The target is TusC, a subunit of a sulfurtransferase complex from Gammaproteobacteria.

Target sequence: MKSVLYLIRRPPNTLADETTDLMLVSGVFEQPTSVLFLDDGVYQLVGLENRQSSIKALPTYGISELHVAVESLDKRGLAPDAIDVDVHLTSPEGVRKLIATHDIVLND

The starting binder, a helical miniprotein of 82 residues: SEEEEEIEEFFRSLKERIESLLSQLDFSDETRRRIERKIDKLFELLEAQPPSDDIPSHFNRLKRVFKFIIDFLKELAKNDQQ

Predicted starting complex, target first:
Amino acid sequence: MKSVLYLIRRPPNTLADETTDLMLVSGVFEQPTSVLFLDDGVYQLVGLENRQSSIKALPTYGISELHVAVESLDKRGLAPDAIDVDVHLTSPEGVRKLIATHDIVLND
Amino acid sequence: SEEEEEIEEFFRSLKERIESLLSQLDFSDETRRRIERKIDKLFELLEAQPPSDDIPSHFNRLKRVFKFIIDFLKELAKNDQQ
Repeated sequence: MKSVLYLIRRPPNTLADETTDLMLVSGVFEQPTSVLFLDDGVYQLVGLENRQSSIKALPTYGISELHVAVESLDKRGLAPDAIDVDVHLTSPEGVRKLIATHDIVLND
Repeated sequence: SEEEEEIEEFFRSLKERIESLLSQLDFSDETRRRIERKIDKLFELLEAQPPSDDIPSHFNRLKRVFKFIIDFLKELAKNDQQ
């Protein structure tokens, strides 16, 4: 089954919840799935206790490759300890490698 | 209530459709049952979310997730035919 990388660039919004539901379904069918939060998408990783979000459930469904672009955090003044879920802090080189090593790359 | 019974019947009908589509794919019985258990657990997770006064919103999310599952299965069947 082909690997999928989700690029999450948008801040919290109604469509982001639908995208998270799609990720959960990808995990149900055991599709190799990674998620990279970058640009304004990094805002989806903070304040989770104040929102109904299933991002924290992703590892339970086999989606444990969660990444956040460090450059995107830095540009927005967000400290890694503000992130409510376990993620890999990913360098610009790591971002390029993620994109290059997945069969399918989906943008939100 | 009658609304709750109609909602349950709707989801039961969708679950039956998912099981039918799964049986049409080239999965072993073990793999199919594993996927079915994961689907059940996913709906349990979604149903365990805090209740809200907006029942249509909760119902719409469950309906959306069923649609995503059906679409995923249709894509698998399409790729198997190529």

The site centers on a target helix bearing acidic Asp21 and hydrophobic Leu22, Leu24, Val25, Val28 and Phe29. Target Glu30 and Gln31 follow in a loop, and the stretch from Gln52 to Tyr61 also contributes.

All structures and outcomes here are computed, by predicting each complex and assessing its interface, and none is measured. Every replacement is made in the binder, on the running best, which at first is the starting design.

## Design 1: three aliphatic positions

Binder Val65 touches target Asp21, Ile69 meets target Val25 and Phe29, and Leu73 also meets that phenylalanine. What happens with Val65 to Arg, Ile69 to Val and Leu73 to Ile?

Prediction: The design ranks far lower, with no reliable placement on the target. Arginine may be too large at position 65, but the three effects cannot be separated.

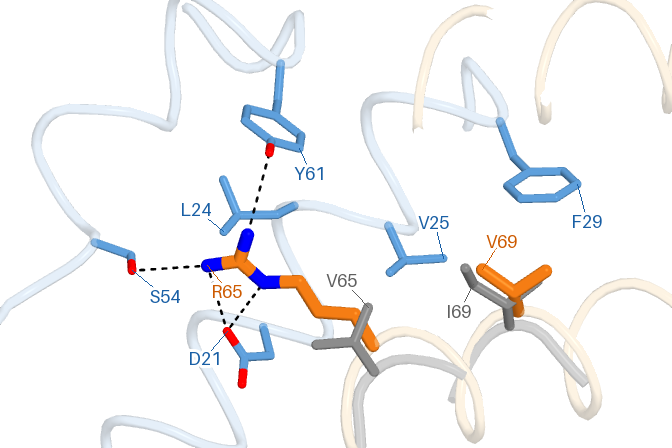
Val65 to Arg and Ile69 to Val near target Asp21, Val25 and Phe29, with old side chains gray, new ones orange and target residues blue. Here and below, any dashes link polar atoms that lie close in one sampled model; the description keeps to bonds found in a majority of the models.

## Design 2: position 45

Leu45, in the binder's second helix, rests against target Tyr61. How does Leu45 to Phe fare?

Prediction: It comes out far ahead and becomes the running best. Phe45 lies against target Ser54 and Ala57, while binder Leu42 loses a backbone hydrogen bond to target Tyr61. The ring probably fills space beside these small side chains.

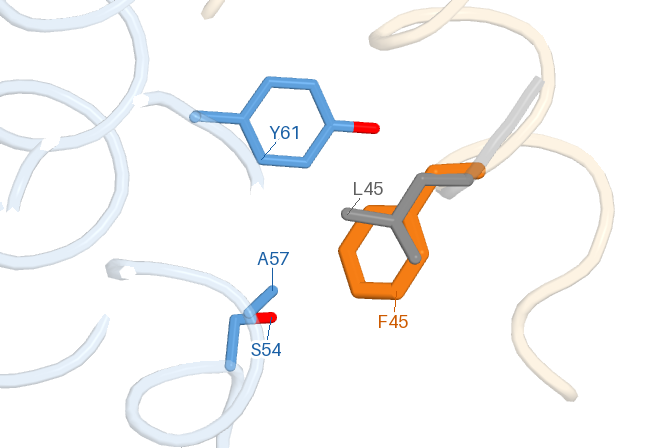
Leu45 to Phe beside target Ser54, Ala57 and Tyr61.

## Design 3: position 42

Binder Leu42 sits among target Leu24, Val28 and Tyr61. What does Leu42 to Ile do?

Prediction: The design scores far below the running best and has no dependable binding position. Isoleucine is similarly hydrophobic but branches nearer the backbone, so shape likely matters here.

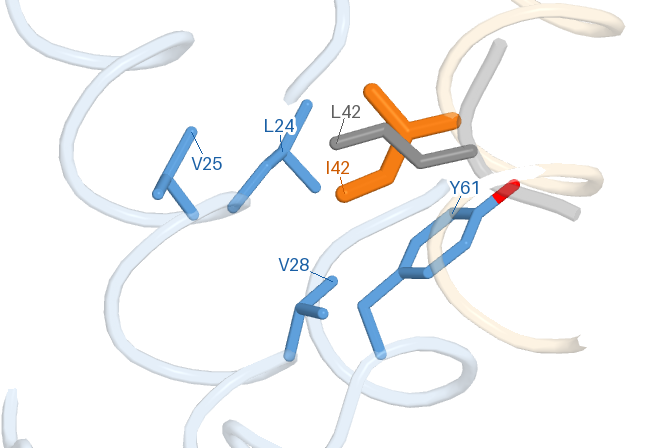
Leu42 to Ile among target Leu24, Val28 and Tyr61.

## Design 4: position 65

Val65, in the binder's third helix, contacts target Asp21. What follows from Val65 to Ile alone?

Prediction: The calculation strongly disfavors it. Ile65 still meets target Asp21, and binder Arg34 gains contact with target Glu30, so the contacts do not explain the drop.

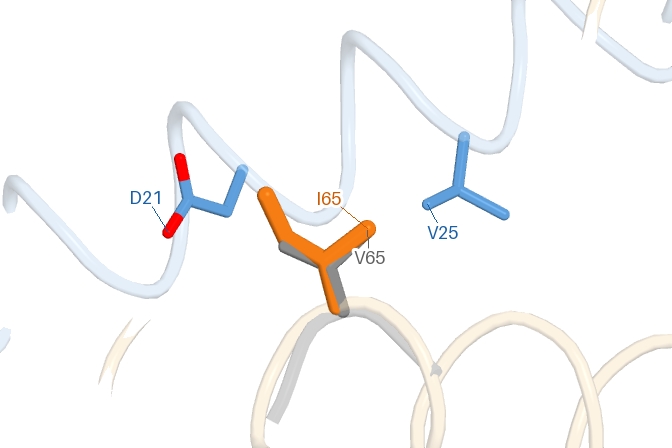
Val65 to Ile near target Asp21 and Val25.

## Design 5: position 72

Binder Phe72 leans on target Phe29 and Gln31. Where does Phe72 to Trp rank?

Prediction: It ranks lower. Trp72 keeps target Phe29 but loses Gln31, perhaps because the larger ring system cannot settle at the same angle.

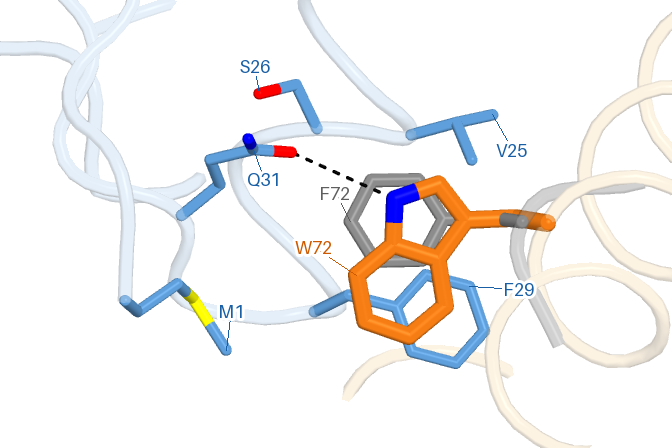
Phe72 to Trp near target Phe29 and Gln31.

## Design 6: three scattered positions

Binder Glu5 has no stable target contact, Pro50 grazes target Gln52 from a loop, and Ile69 meets target Val25 and Phe29. What comes of Glu5 to Leu, Pro50 to Thr and Ile69 to Tyr?

Prediction: The design ranks higher, and all three replacements enter the running best. Tyr69 contacts target Leu22, Val25, Ser26, Phe29 and Gln31, and hydrogen-bonds to that glutamine. The binder shifts, bringing its own Leu22 and Phe27 onto target Phe29 while giving up contacts with target Ser54 and Glu18. Since neither Leu5 nor Thr50 holds a target contact, the tyrosine is the likeliest contributor, though this design does not isolate it.

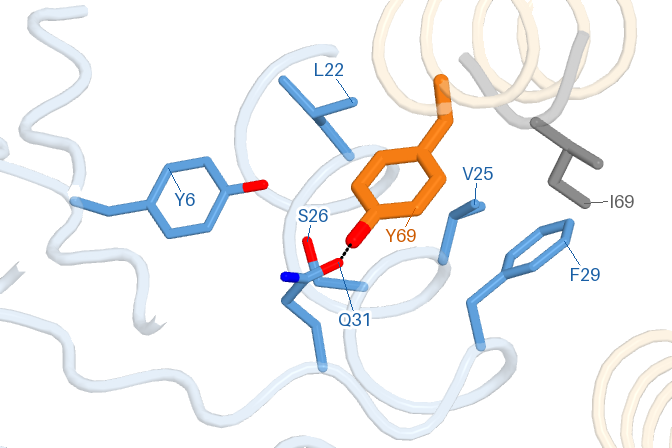
Ile69 to Tyr near target Val25, Phe29 and Gln31, with the old binder overlaid on the new pose.

## Design 7: one position per helix

Binder Phe11 makes no lasting target contact, Gln49 brushes target Gln52 and Ser53, and Val65 now meets target Asp21, Leu22 and Val25. How do Phe11 to Ile, Gln49 to Ile and Val65 to Ile fare together?

Prediction: They come out far behind, with no convincing docked arrangement. Ile65 is a suspect, given design 4, although removing Phe11 could also disturb the binder's fold.

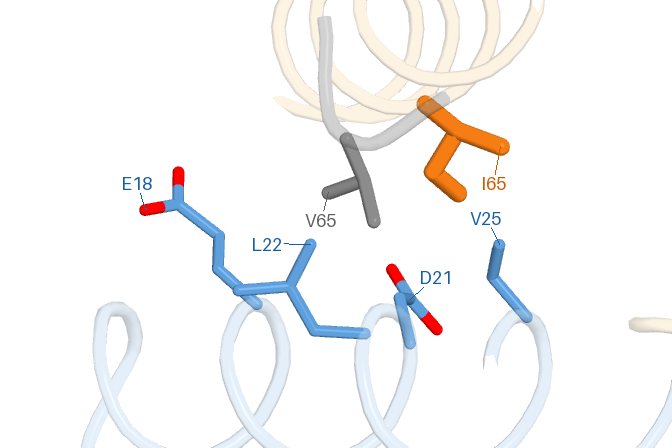
Val65 to Ile near target Asp21, Leu22 and Val25.

## Design 8: position 31

Thr31, in the binder's second helix, has no consistent partner on the target. What does Thr31 to Phe bring?

Prediction: The ranking is essentially unchanged, and the running best keeps threonine. Phe31 reaches target Glu30, but a charged side chain probably offers the ring little hydrophobic surface.

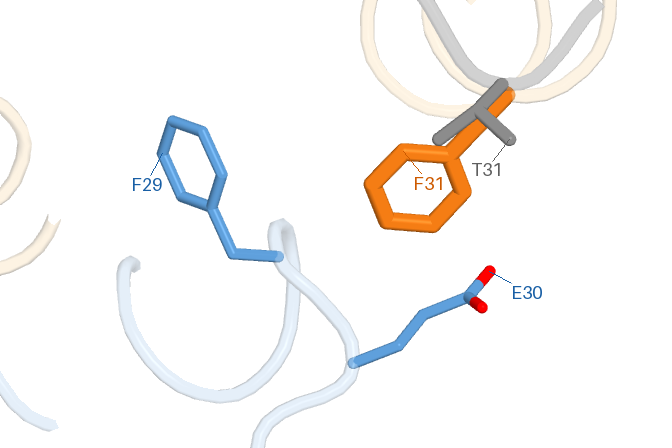
Thr31 to Phe near target Phe29 and Glu30.

## Design 9: along the third helix

Binder His58 skims target Asp21, Phe68 touches target Leu22, and Tyr69 spans the hydrophobic patch and hydrogen-bonds to target Gln31. What results from His58 to Asn, Phe68 to Ile and Tyr69 to Leu?

Prediction: The modelled interaction gets much weaker. Asn58 holds no target contact, Ile68 meets target Asp21, Leu22 and Val25, and Leu69 keeps only target Val25 and Phe29. The binder shifts, regaining target Ser54 but drawing its own Leu22 and Phe27 off target Phe29. Losing the tyrosine plausibly contributes, though the other replacements may too.

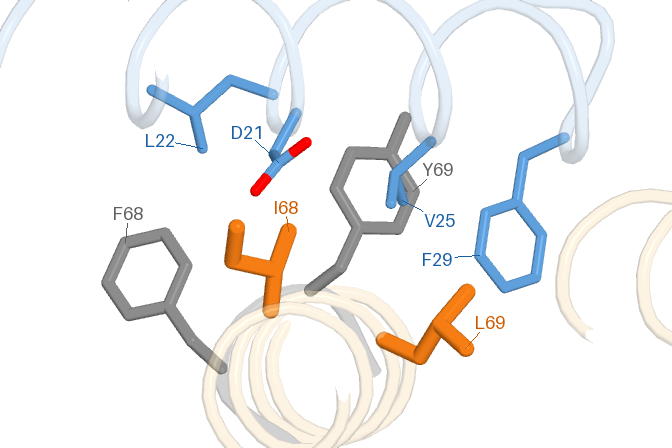
Tyr69 to Leu and Phe68 to Ile near target Leu22, Val25 and Phe29, with the old binder overlaid on the new pose.

## Design 10: position 54

Binder Asp54, in the third helix, has no regular contact with the target. Does Asp54 to Asn move the ranking?

Prediction: The design scores about level and is not carried forward. Asn54 also finds no partner, suggesting that this charge matters little to the interface.

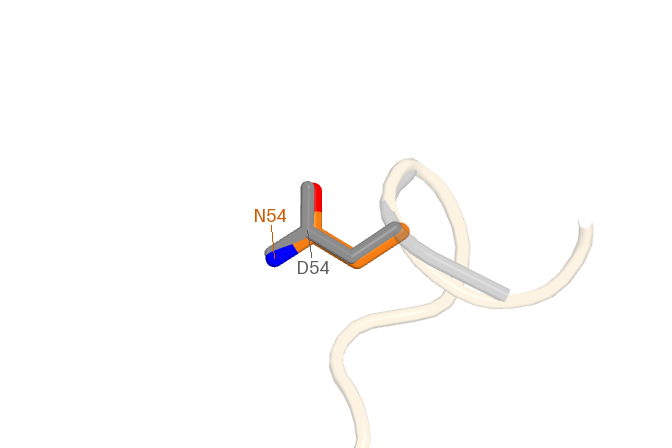
Asp54 to Asn, with no target residue close enough to draw.

## Design 11: position 46

Binder Leu46 lightly touches target Ser54. What is the effect of Leu46 to Asn?

Prediction: It is neither favored nor disfavored, and the running best stands. Asn46 has no stable target contact, and binder Phe45 loses touch with target Tyr61. Position 46 seems peripheral.

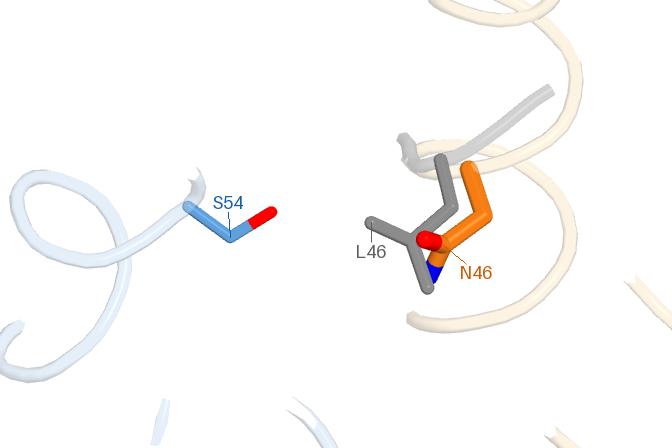
Leu46 to Asn near target Ser54.

## Design 12: position 38

Binder Lys38 lies against target Val28 and Glu30, forming a salt bridge with the latter. How does Lys38 to Leu compare?

Prediction: It ranks far lower, and the binder's placement becomes uncertain. Leucine can mimic part of lysine's hydrocarbon stem but not its charge, so the missing salt bridge is a likely cause.

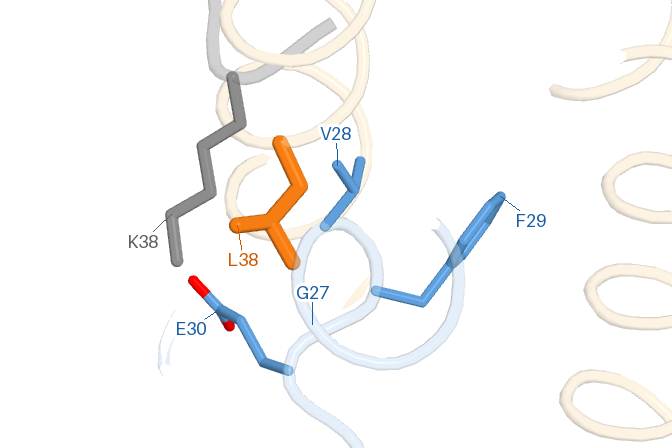
Lys38 to Leu near target Val28 and Glu30, with the variant overlaid on the earlier pose.

## Design 13: second and third helices

Binder Phe43 lacks a persistent target contact, Gln49 grazes target Gln52 and Ser53, and Tyr69 covers the patch around target Val25 and Phe29. What about Phe43 to Leu, Gln49 to Ile and Tyr69 to Thr?

Prediction: The calculation heavily disfavors the design and yields no trustworthy complex. Threonine is probably too short to stand in for tyrosine, but its share of the loss is unknown.

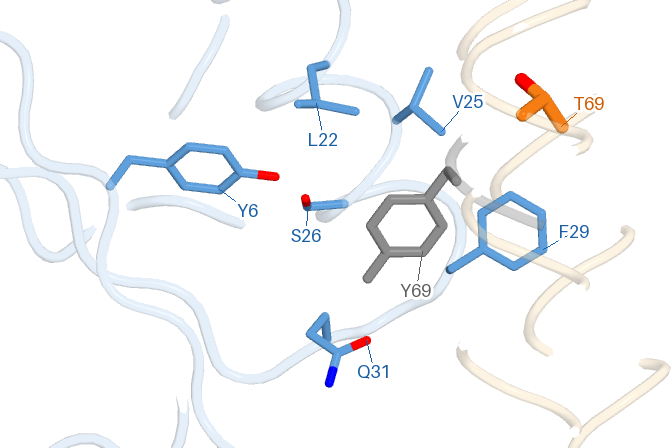
Tyr69 to Thr near target Val25, Phe29 and Gln31, with the variant overlaid on the earlier pose.

## Design 14: position 76

Leu76, late in the binder's third helix, contacts target Ile104. Which way does Leu76 to Phe go?

Prediction: It scores below the running best. Phe76 keeps target Ile104 and adds Lys2, so no lost contact accounts for the result. The rigid ring may simply fit less comfortably.

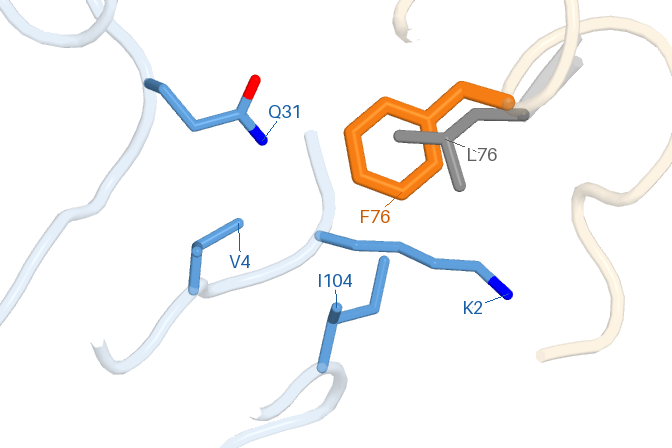
Leu76 to Phe near target Lys2 and Ile104.

## Design 15: position 22

The binder's own Leu22, in its first helix, rests on target Phe29. What happens with Leu22 to Thr?

Prediction: The modelled interaction gets far weaker. Thr22 holds no target contact, the binder shifts, and its Phe27 and Ile70 also leave target Phe29. The leucine appears to support a hydrophobic cluster around that ring.

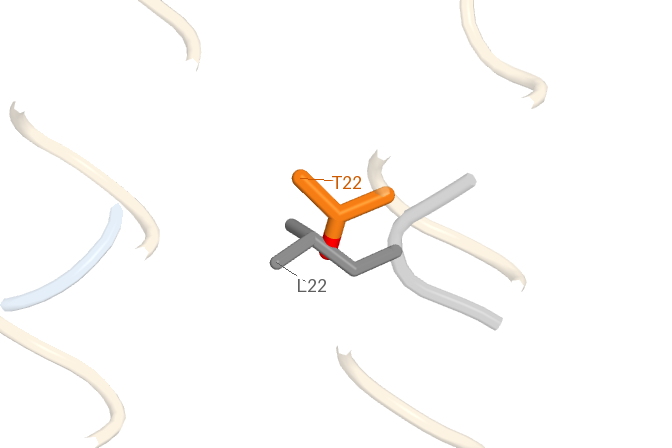
Binder Leu22 to Thr, with the old binder overlaid on the new pose and no target residue near enough to draw.

## Design 16: position 69

Binder Tyr69 touches target Leu22, Val25, Ser26 and Phe29 and hydrogen-bonds to Gln31. How does Tyr69 to His fare?

Prediction: It comes out behind. His69 retains most partners but loses target Leu22 and the hydrogen bond, while binder Leu62 loses target Asp21. Tyrosine's longer reach and hydroxyl probably make the difference.

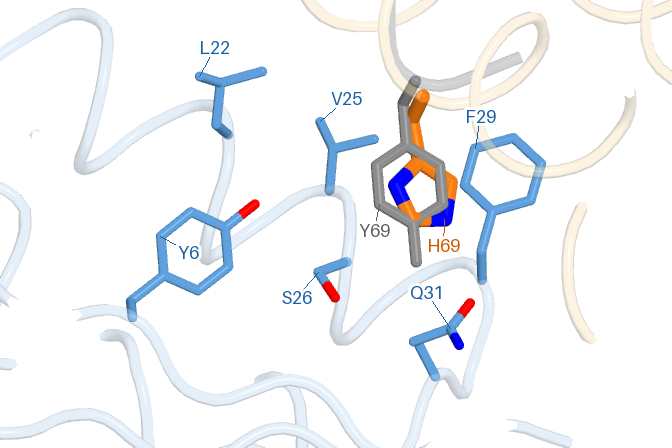
Tyr69 to His near target Leu22, Phe29 and Gln31.

## What the predictions favor

The overall best is design 6, which ranks far above the start. It carries Leu45 to Phe along with Glu5 to Leu, Pro50 to Thr and Ile69 to Tyr.

Final sequence: SEEELEIEEFFRSLKERIESLLSQLDFSDETRRRIERKIDKLFEFLEAQTPSDDIPSHFNRLKRVFKFYIDFLKELAKNDQQ

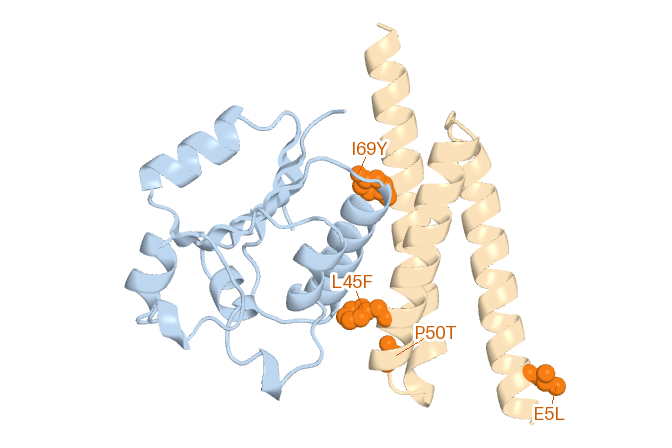
The final complex, with the target pale blue, the binder pale orange and side chains that differ from the start as orange spheres.

The predictions favor a binder that surrounds target Phe29 with hydrophobic side chains, here binder Leu22, Phe27, Ile35, Phe66, Ile70 and Leu73. At binder position 69 they prefer tyrosine, which covers the same patch and hydrogen-bonds to target Gln31. On the second helix, they favor Leu42 against target Leu24, Val28 and Tyr61, and an aromatic Phe45 beside target Ala57.

Positive side chains meet the site's acids: binder Arg34 and Lys38 pair with target Glu30, and binder Arg61 with target Asp21, although only the lysine is tested.

In the binder, the calculation disfavors making position 38 hydrophobic, making position 22 small and polar, moving the branch point at 42, or shortening Tyr69. It also disfavors the added bulk tried at positions 65, 72 and 76, where valine, phenylalanine and leucine, respectively, remain preferred.